# Substitutions in a minibinder against the nucleoid-associated protein HYZ27_01990

The target was HYZ27_01990, a bacterial nucleoid-associated protein, and the sequence used may represent a single domain of it. Its binding site was mostly helical, with many leucines and methionines near either end of the chain and a more polar loop and helix in between.

Target sequence: MDLSNLMQMAGQLREQLAQAQAQARELRIEGEAGGGLVRVVMNGQHEVLEIVIDPKALADKALLEDLLRAAFNQASARVQESVRDRMGGFARSFGIDLSALGLGR

The starting design was an 86-residue minibinder that met this site mainly with two helices.

Starting sequence: SSSSSFSPSKRRKIRKIKSKLERIPILINLAPFFLDLAFERRKREAGKGRSILEVHRDLRRAQRNYYNDIEDMIDDTVDEIEELED

A model of the two together, with the target as the first chain:
Amino acid sequence: MDLSNLMQMAGQLREQLAQAQAQARELRIEGEAGGGLVRVVMNGQHEVLEIVIDPKALADKALLEDLLRAAFNQASARVQESVRDRMGGFARSFGIDLSALGLGR
Amino acid sequence: SSSSSFSPSKRRKIRKIKSKLERIPILINLAPFFLDLAFERRKREAGKGRSILEVHRDLRRAQRNYYNDIEDMIDDTVDEIEELED
């Protein structure tokens, strides 16, 4: 039990945290609705990076609002799935036993 | 060589620091699952008159706060280790 070992561990954890946040920021996840009439792109921090609307969707305000809601919800759900999948791979590369945490099923 | 110089008080602090550091990797690796639960909760609440933008903003804030809290735990632990070194 050495203070320098604890400091080294803290440094490694700081790097691990920075890597997790950087990986989330680099993700690009798309949600869509209406057969692609509305598309929303997010990163792993749920930042909206792009919204693309086909002119056909502009003809009806209520339709556009429904399509936007659906595309946002799909993008958000896919972001969470993608982040979860990457953290599973991250845990394995650090030797964490996923079966002990209930994650590898 | 210096292991006998640690007081009982210092040894208790070292054990607390080690325990905290050992829990942080678990928090980092489970972050998506904790945030997924918060997302599902907020999604159900969105059907009760909350706008999609409010739900989206709350999700971004929750994720940022979760990682900021972990960073603060690491920073506090480093400060504690530095105090023990002097």

All structures here were computed, and every binding outcome came from scoring their interfaces, not from measurement. Each trial altered the template, meaning the best design up to that point, and was compared with it.

## L59Y+Y67L

L59Y+Y67L weakened predicted binding, so the template was kept. Both positions lay in the binder's second helix. Tyr59 settled against the target's His46, which the leucine had only grazed. Tyr67 had spanned the target's Leu17 and Gln21, whereas the smaller leucine reached only Gln21. The binder's Gln63 also lost a hydrogen bond to the backbone of target Gly44. Uncovering Leu17 may have been costly, but the pair did not separate the two effects.

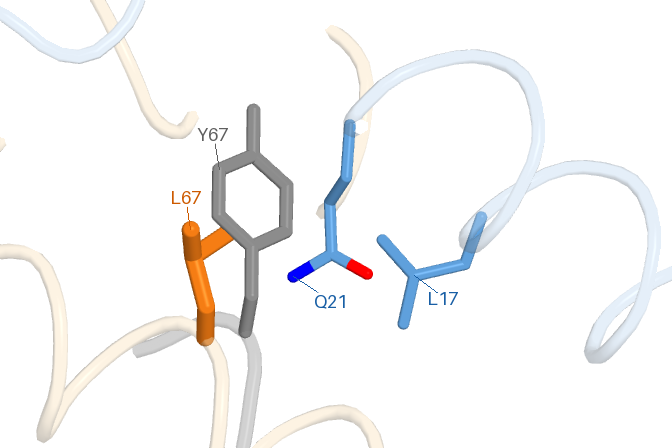
Y67L beside target Leu17 and Gln21, with the old side chain in gray, the new one in orange and target residues in blue. These views use one predicted model apiece and draw its polar contacts as dashes; the text counts only contacts that most of the models share.

## R60K+L84M

With R60K+L84M, predicted binding was essentially unchanged, and neither substitution was retained. In the second helix, Lys60 still lay against the target's His46 but lacked the arginine's salt bridge to Glu47, despite its positive charge. Near the binder's C-terminus, Met84 touched target Leu3 just as the leucine had. The salt bridge appeared dispensable in this setting.

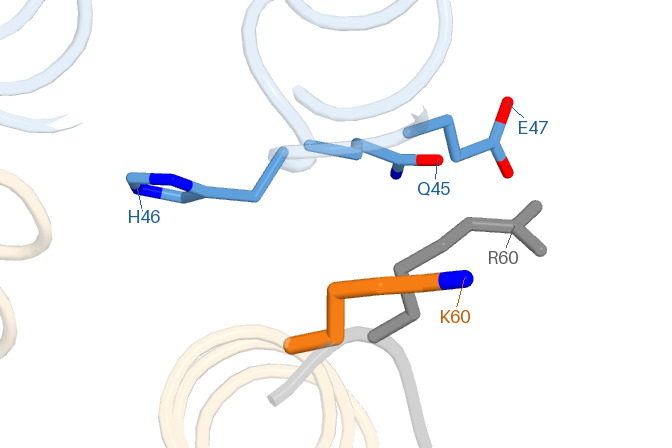
R60K near target Gln45, His46 and Glu47.

## E82L

E82L made no real difference to predicted binding and was set aside. Glutamate and leucine both rested on the target's Met7 from late in the second helix. Leucine would seem the better partner for methionine, but the glutamate's nonpolar stem may already have supplied what this contact needed.

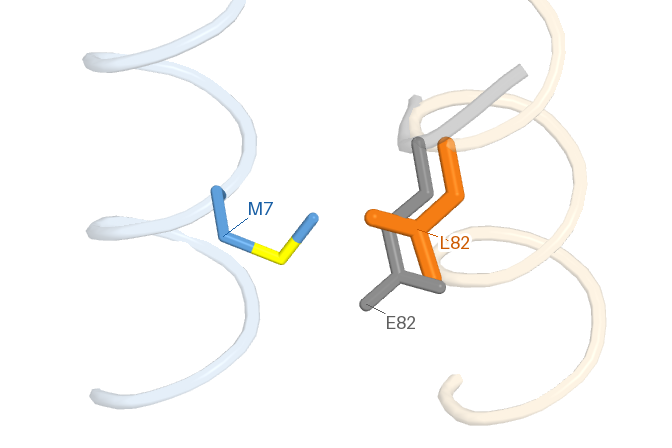
E82L next to target Met7, with the old binder overlaid on the new pose.

## V78L

V78L came out level in the prediction, leaving the template as it was. In the second helix, the longer leucine kept the valine's contact with target Met7 and extended to Ala10. The binder's Ile74 meanwhile lost Ala10, so the contact seemed simply to pass between neighbors.

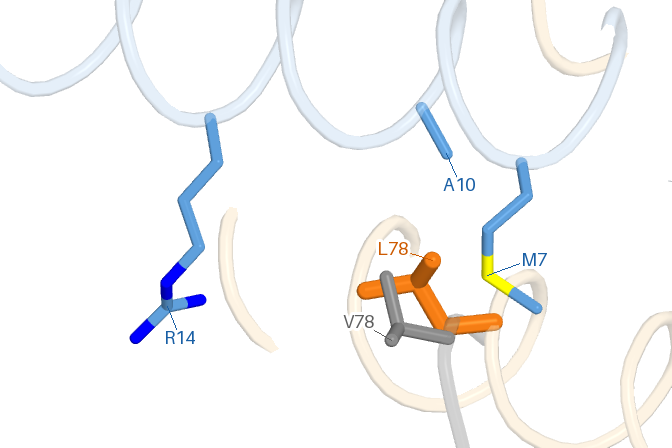
V78L with target Met7, Ala10 and Arg14.

## I74Y

I74Y was predicted to impair binding and was dropped. Ile74, in the second helix, had fitted against the target's Ala10, Leu13 and Arg14. Tyrosine added a hydrogen bond to the Ala10 backbone but let go of Leu13. Farther off, the binder's Phe6 and Glu85 left target Leu3, while its Leu37 and Phe39 picked up Leu103 and Ala77. The bulky ring may have shifted a fit that suited a compact aliphatic side chain.

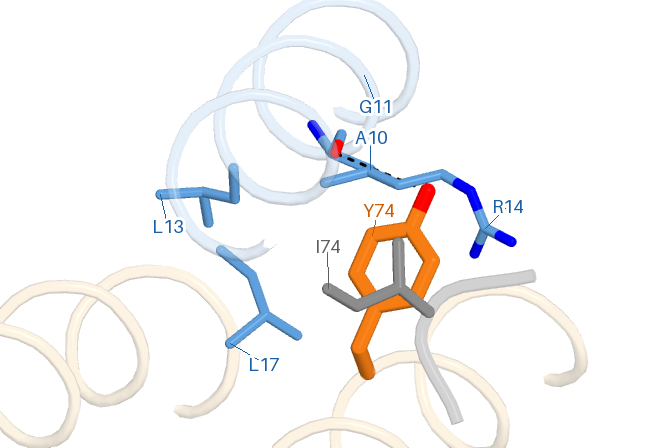
I74Y among target Ala10, Gly11, Leu13, Arg14 and Leu17.

## L21E

L21E brought a predicted gain and became the template. From the binder's first helix, Leu21 had touched the target's Leu6, Met9, Ala10 and Leu13. Glutamate kept all but Ala10, and the binder's Ile17 came into contact with Leu6. A charged residue is a surprising match for such a nonpolar patch, and the contacts did not clearly explain the gain.

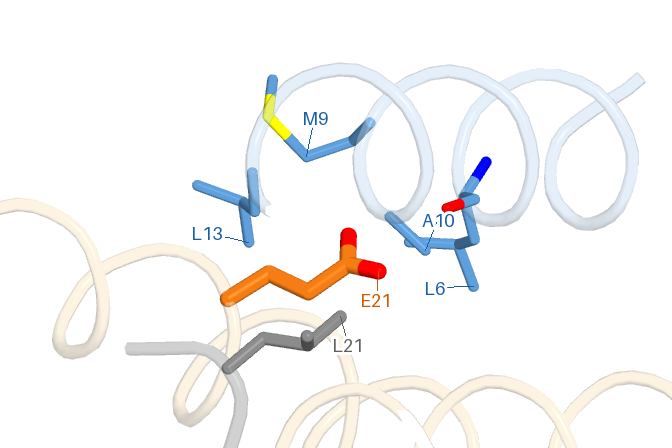
L21E facing target Leu6, Met9, Ala10 and Leu13.

## K18H+L59Y

K18H+L59Y left predicted binding about where it was, and the template stayed. His18, in the first helix, took over the lysine's contact with target Leu6. Tyr59 met target His46 as the leucine did in this template, while the binder's Arg60 drew away from that histidine. Since Tyr59 was tolerated here, Y67L became the likelier cause of the first trial's predicted loss.

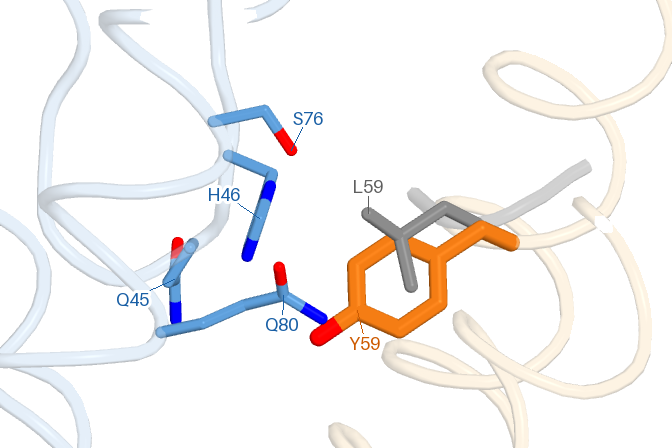
L59Y near target Gln45, His46, Ser76 and Gln80.

## F33L+H56N

F33L+H56N came out ahead in the prediction, and both substitutions were carried forward. In the template's first helix, Phe33 had touched the target's Met87, Leu98 and Leu103; leucine kept only Met87. In the second helix, Asn56 preserved the histidine's hydrogen bond to the backbone of target His46 and its contact with Phe72, but no longer packed against His46. Smaller side chains may have let the helices sit more comfortably, though no added contact accounted for the result and neither substitution was tested alone.

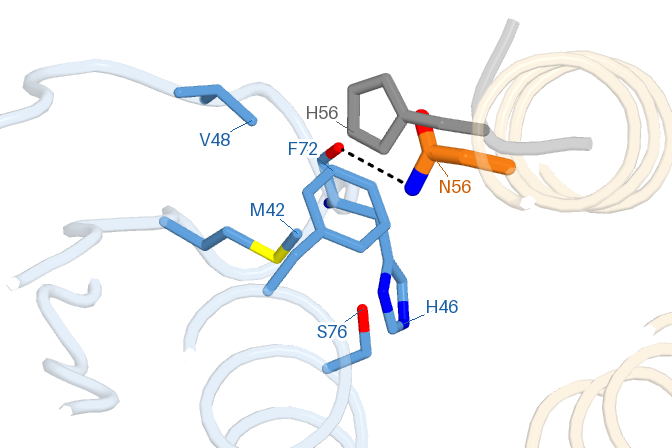
H56N with target Met42, His46, Val48, Phe72 and Ser76.

## D36L+L59F

Predicted binding was stronger with D36L+L59F, which became the new template. Asp36, in the first helix, had formed a salt bridge with the target's Arg84. Leucine gave that up but nestled against Gln80, Val83, Arg84 and Leu103, a surface where the carbon stems of polar residues can join nonpolar packing. Phe59 continued the contact with target His46.

Elsewhere, the binder's Asn29 and Asn56 gained hydrogen bonds to target Gln16 and His46, respectively, and its Ile52 reached Asn73. Its Gln63 lost the bond to the Gly44 backbone. The broader packing of Leu36 was a plausible contributor, but the gain belonged to the pair.

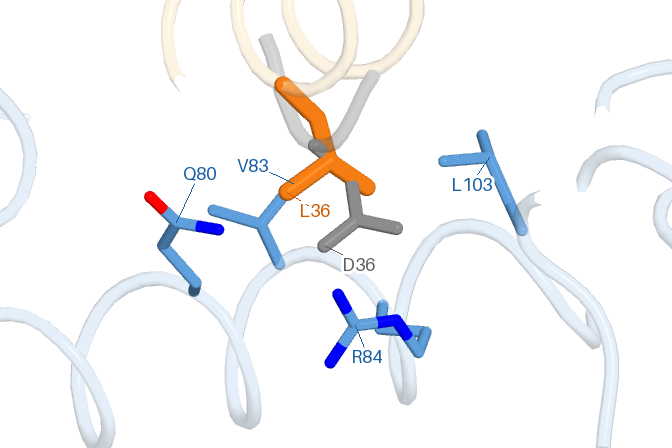
D36L against target Gln80, Val83, Arg84 and Leu103.

## K18H+F39R

K18H+F39R caused a large predicted loss and was discarded. In the template's first helix, Lys18 had touched target Leu6, and Phe39 had lain against His46 and Gln80. The variant could not be placed on the target with confidence, so its contacts were not interpretable. The earlier tolerance of His18 cast suspicion on Arg39.

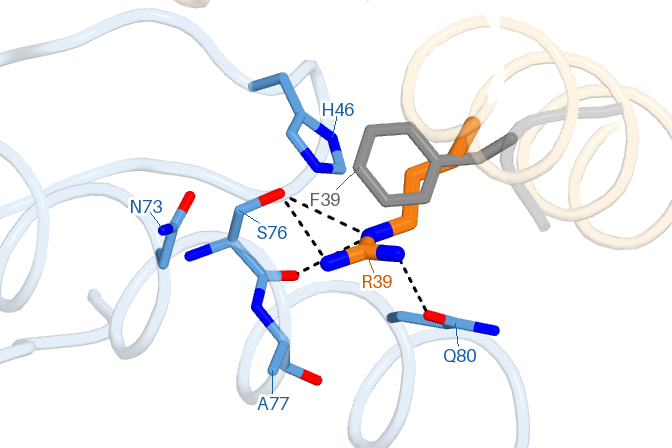
F39R with target His46, Asn73, Ser76, Ala77 and Gln80.

## S4E+F39R

S4E+F39R fell far behind the template in the prediction. Position 4, in the binder's N-terminal loop, had no consistent contact as either serine or glutamate. Arg39 stayed on the target's His46 but lost Gln80. The binder's Leu36 also left target Arg84, its Glu40 lost a salt bridge to that arginine, and its Asn29 no longer bonded to Gln16. A new contact between binder Arg60 and target Gln45 apparently offered little compensation, and the pair was rejected.

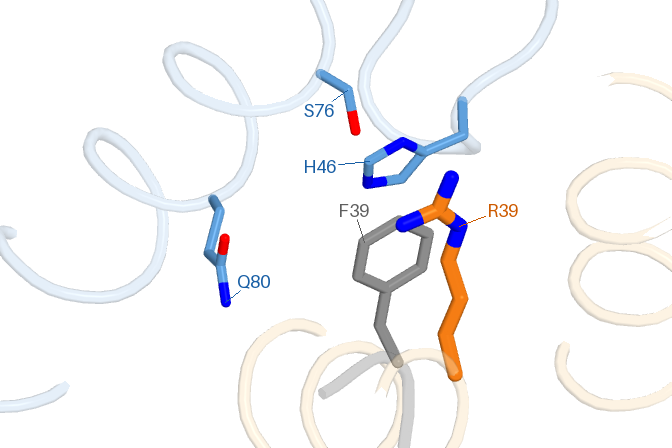
F39R beside target His46, Ser76 and Gln80.

## F39R

F39R alone sharply reduced predicted binding and was not kept. The arginine touched target His46 and hydrogen-bonded to it and to Ser76, yet again missed Gln80. The binder also lost the hydrogen bonds from its Asn29 to Gln16 and from its Asn56 to the His46 backbone, along with its Ile14 contact on Leu3.

This substitution was therefore sufficient for a large predicted loss. A flat, neutral ring probably filled the space by His46 and Gln80 in a way that a flexible, charged chain could not, even with new hydrogen bonds.

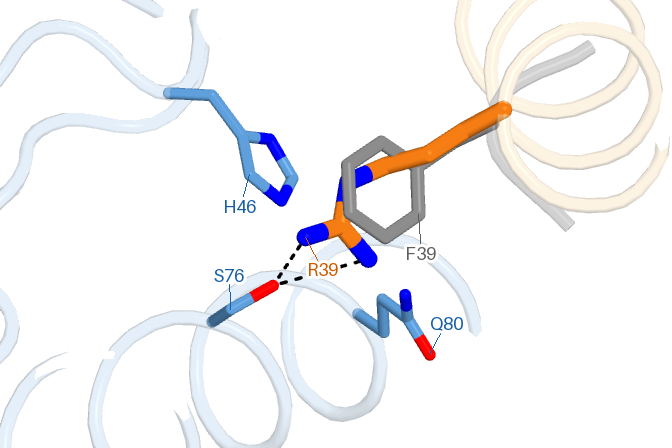
F39R and target His46, Ser76 and Gln80.

## E21L

E21L, a return to the starting residue, left predicted binding unchanged, so Glu21 stayed. In this template the glutamate hydrogen-bonded to the backbone of target Ala10 while touching Leu6, Met9 and Leu13. Leucine replaced that bond with packing on Ala10, and the binder's Ile17 slipped off Leu6. The earlier advantage of glutamate evidently did not hold in every background.

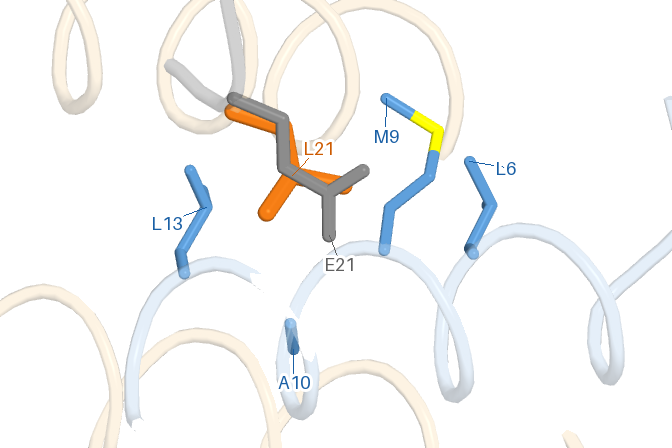
E21L with target Leu6, Met9, Ala10 and Leu13.

## E21L+I52V

The prediction for E21L+I52V was on a par with the template, which remained in place. Leu21 repeated the contact changes of the previous trial. In the second helix, Val52 held on to the target's Phe72 but fell short of Asn73, suggesting that the isoleucine's extra reach mattered little.

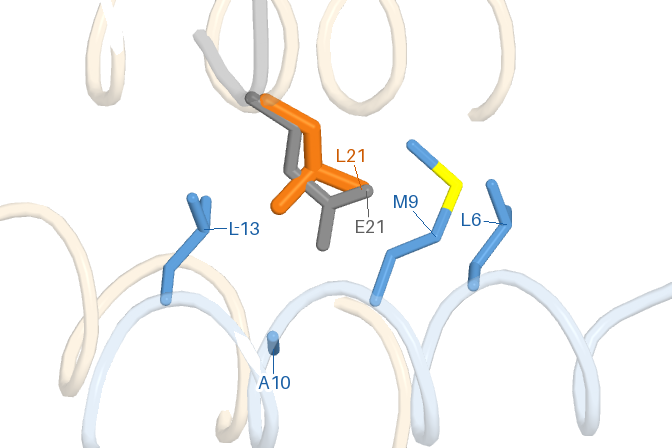
E21L alongside target Leu6, Met9, Ala10 and Leu13.

## K18H

K18H by itself had no appreciable effect on predicted binding and was not adopted. Histidine kept the lysine's contact with target Leu6 and added Met1, at the target's probably mobile N-terminus. This supported Arg39 as the source of the predicted loss with K18H+F39R.

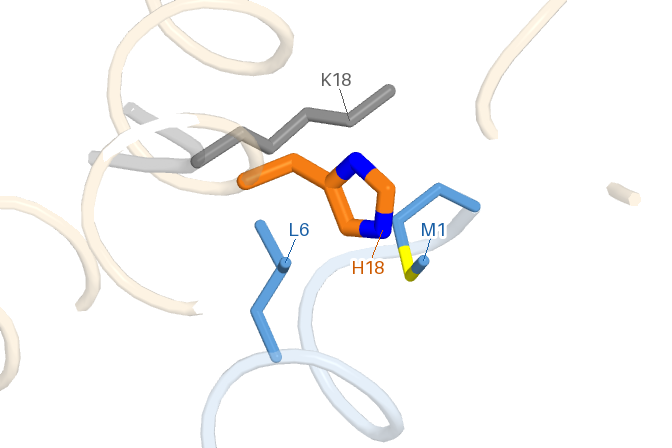
K18H near target Met1 and Leu6.

## K18H+I52V

K18H+I52V produced neither a predicted gain nor a loss, and the template was retained. His18 again touched the target's Met1 and Leu6. Val52 this time kept both Phe72 and Asn73 on the target and added Arg69. Valine had now been tolerated with either set of neighbors, so those extra contacts seemed to carry little weight.

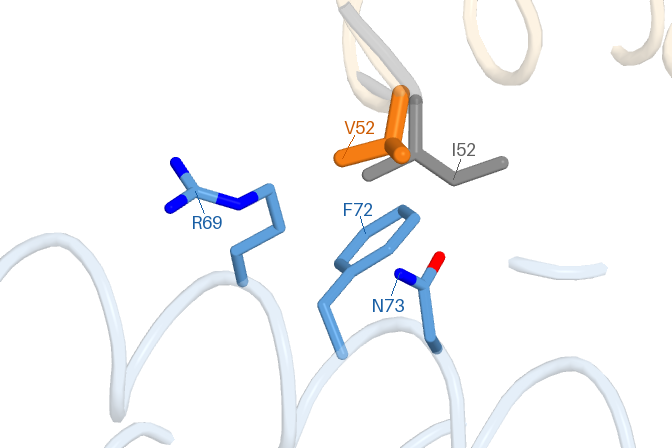
I52V by target Arg69, Phe72 and Asn73.

## R60L

Predicted binding held steady with R60L, which was not taken forward. Arg60 had touched the target's His46 and Glu47 and hydrogen-bonded to the Gln45 backbone; leucine kept only His46. The binder's Leu33 gained target Ile96, while its Glu21 and Ile52 lost Leu6 and Asn73, respectively. As with lysine earlier, the arginine's polar interactions appeared optional.

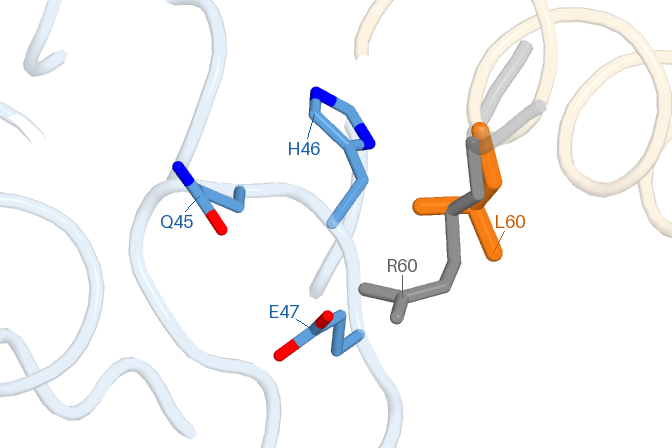
R60L near target Gln45, His46 and Glu47.

## F6Y

F6Y tied with the template in the prediction and was left out. Phe6, in the binder's N-terminal loop, had rested on target Leu3, whereas tyrosine merely brushed Met1 and Leu3. Loosening this peripheral contact apparently cost little.

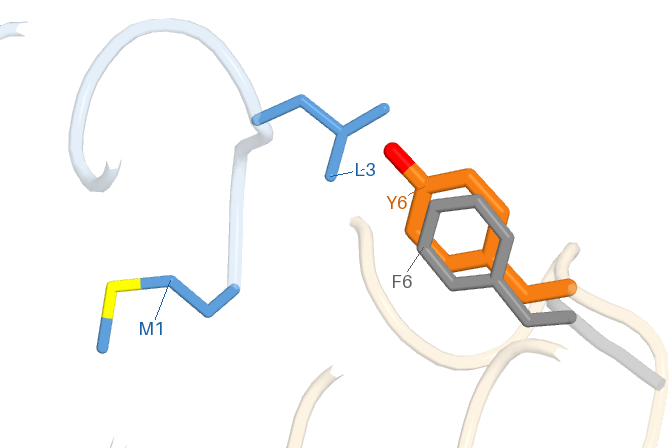
F6Y beside target Met1 and Leu3.

## The resulting design

The best design was the template established by D36L+L59F, carrying L21E+F33L+D36L+H56N+L59F in all. Its predicted binding was far stronger than that of the starting design, and its interface was modelled with confidence.

Final sequence: SSSSSFSPSKRRKIRKIKSKEERIPILINLAPLFLLLAFERRKREAGKGRSILEVNRDFRRAQRNYYNDIEDMIDDTVDEIEELED

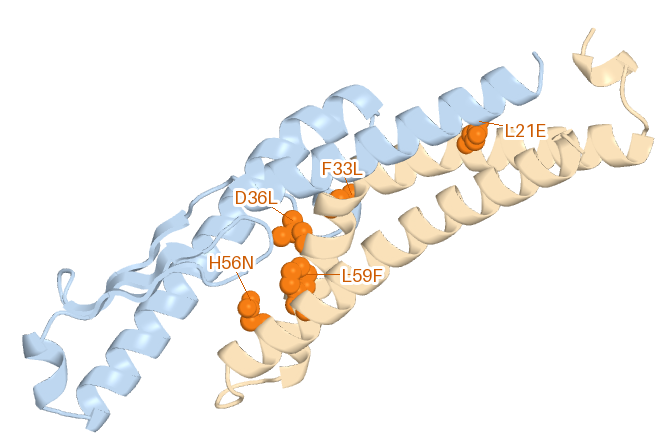
The whole final complex, with the target in pale blue, the binder in pale orange and the side chains that differ from the start as orange spheres.

## What the predictions favor for this target

The clearest preference was at binder position 39, where phenylalanine lay against target His46 and Gln80 and every arginine variant suffered a large predicted loss. Along the target's N-terminal helix, the predictions favored compact Ile74 over tyrosine beside Ala10, Leu13 and Arg14. Less certainly, they favored the long aromatic Tyr67 across Leu17 and Gln21.

The best design also offered leucines at 33 and 36 to the target's C-terminal region, a small hydrogen-bonding Asn56 to His46, and aromatic Phe59 beside that histidine. These arrived in pairs, so their individual worth remained unknown. Position 21 accepted glutamate or leucine in that background, and binder positions 6, 18, 52, 60, 78, 82 and 84 tolerated the replacements tried.

Overall, the predictions favored keeping well-fitted packing along both binder helices. They argued against arginine at 39, tyrosine at 74 and probably shortening Tyr67, and a new hydrogen bond did not make up for lost packing at either 39 or 74.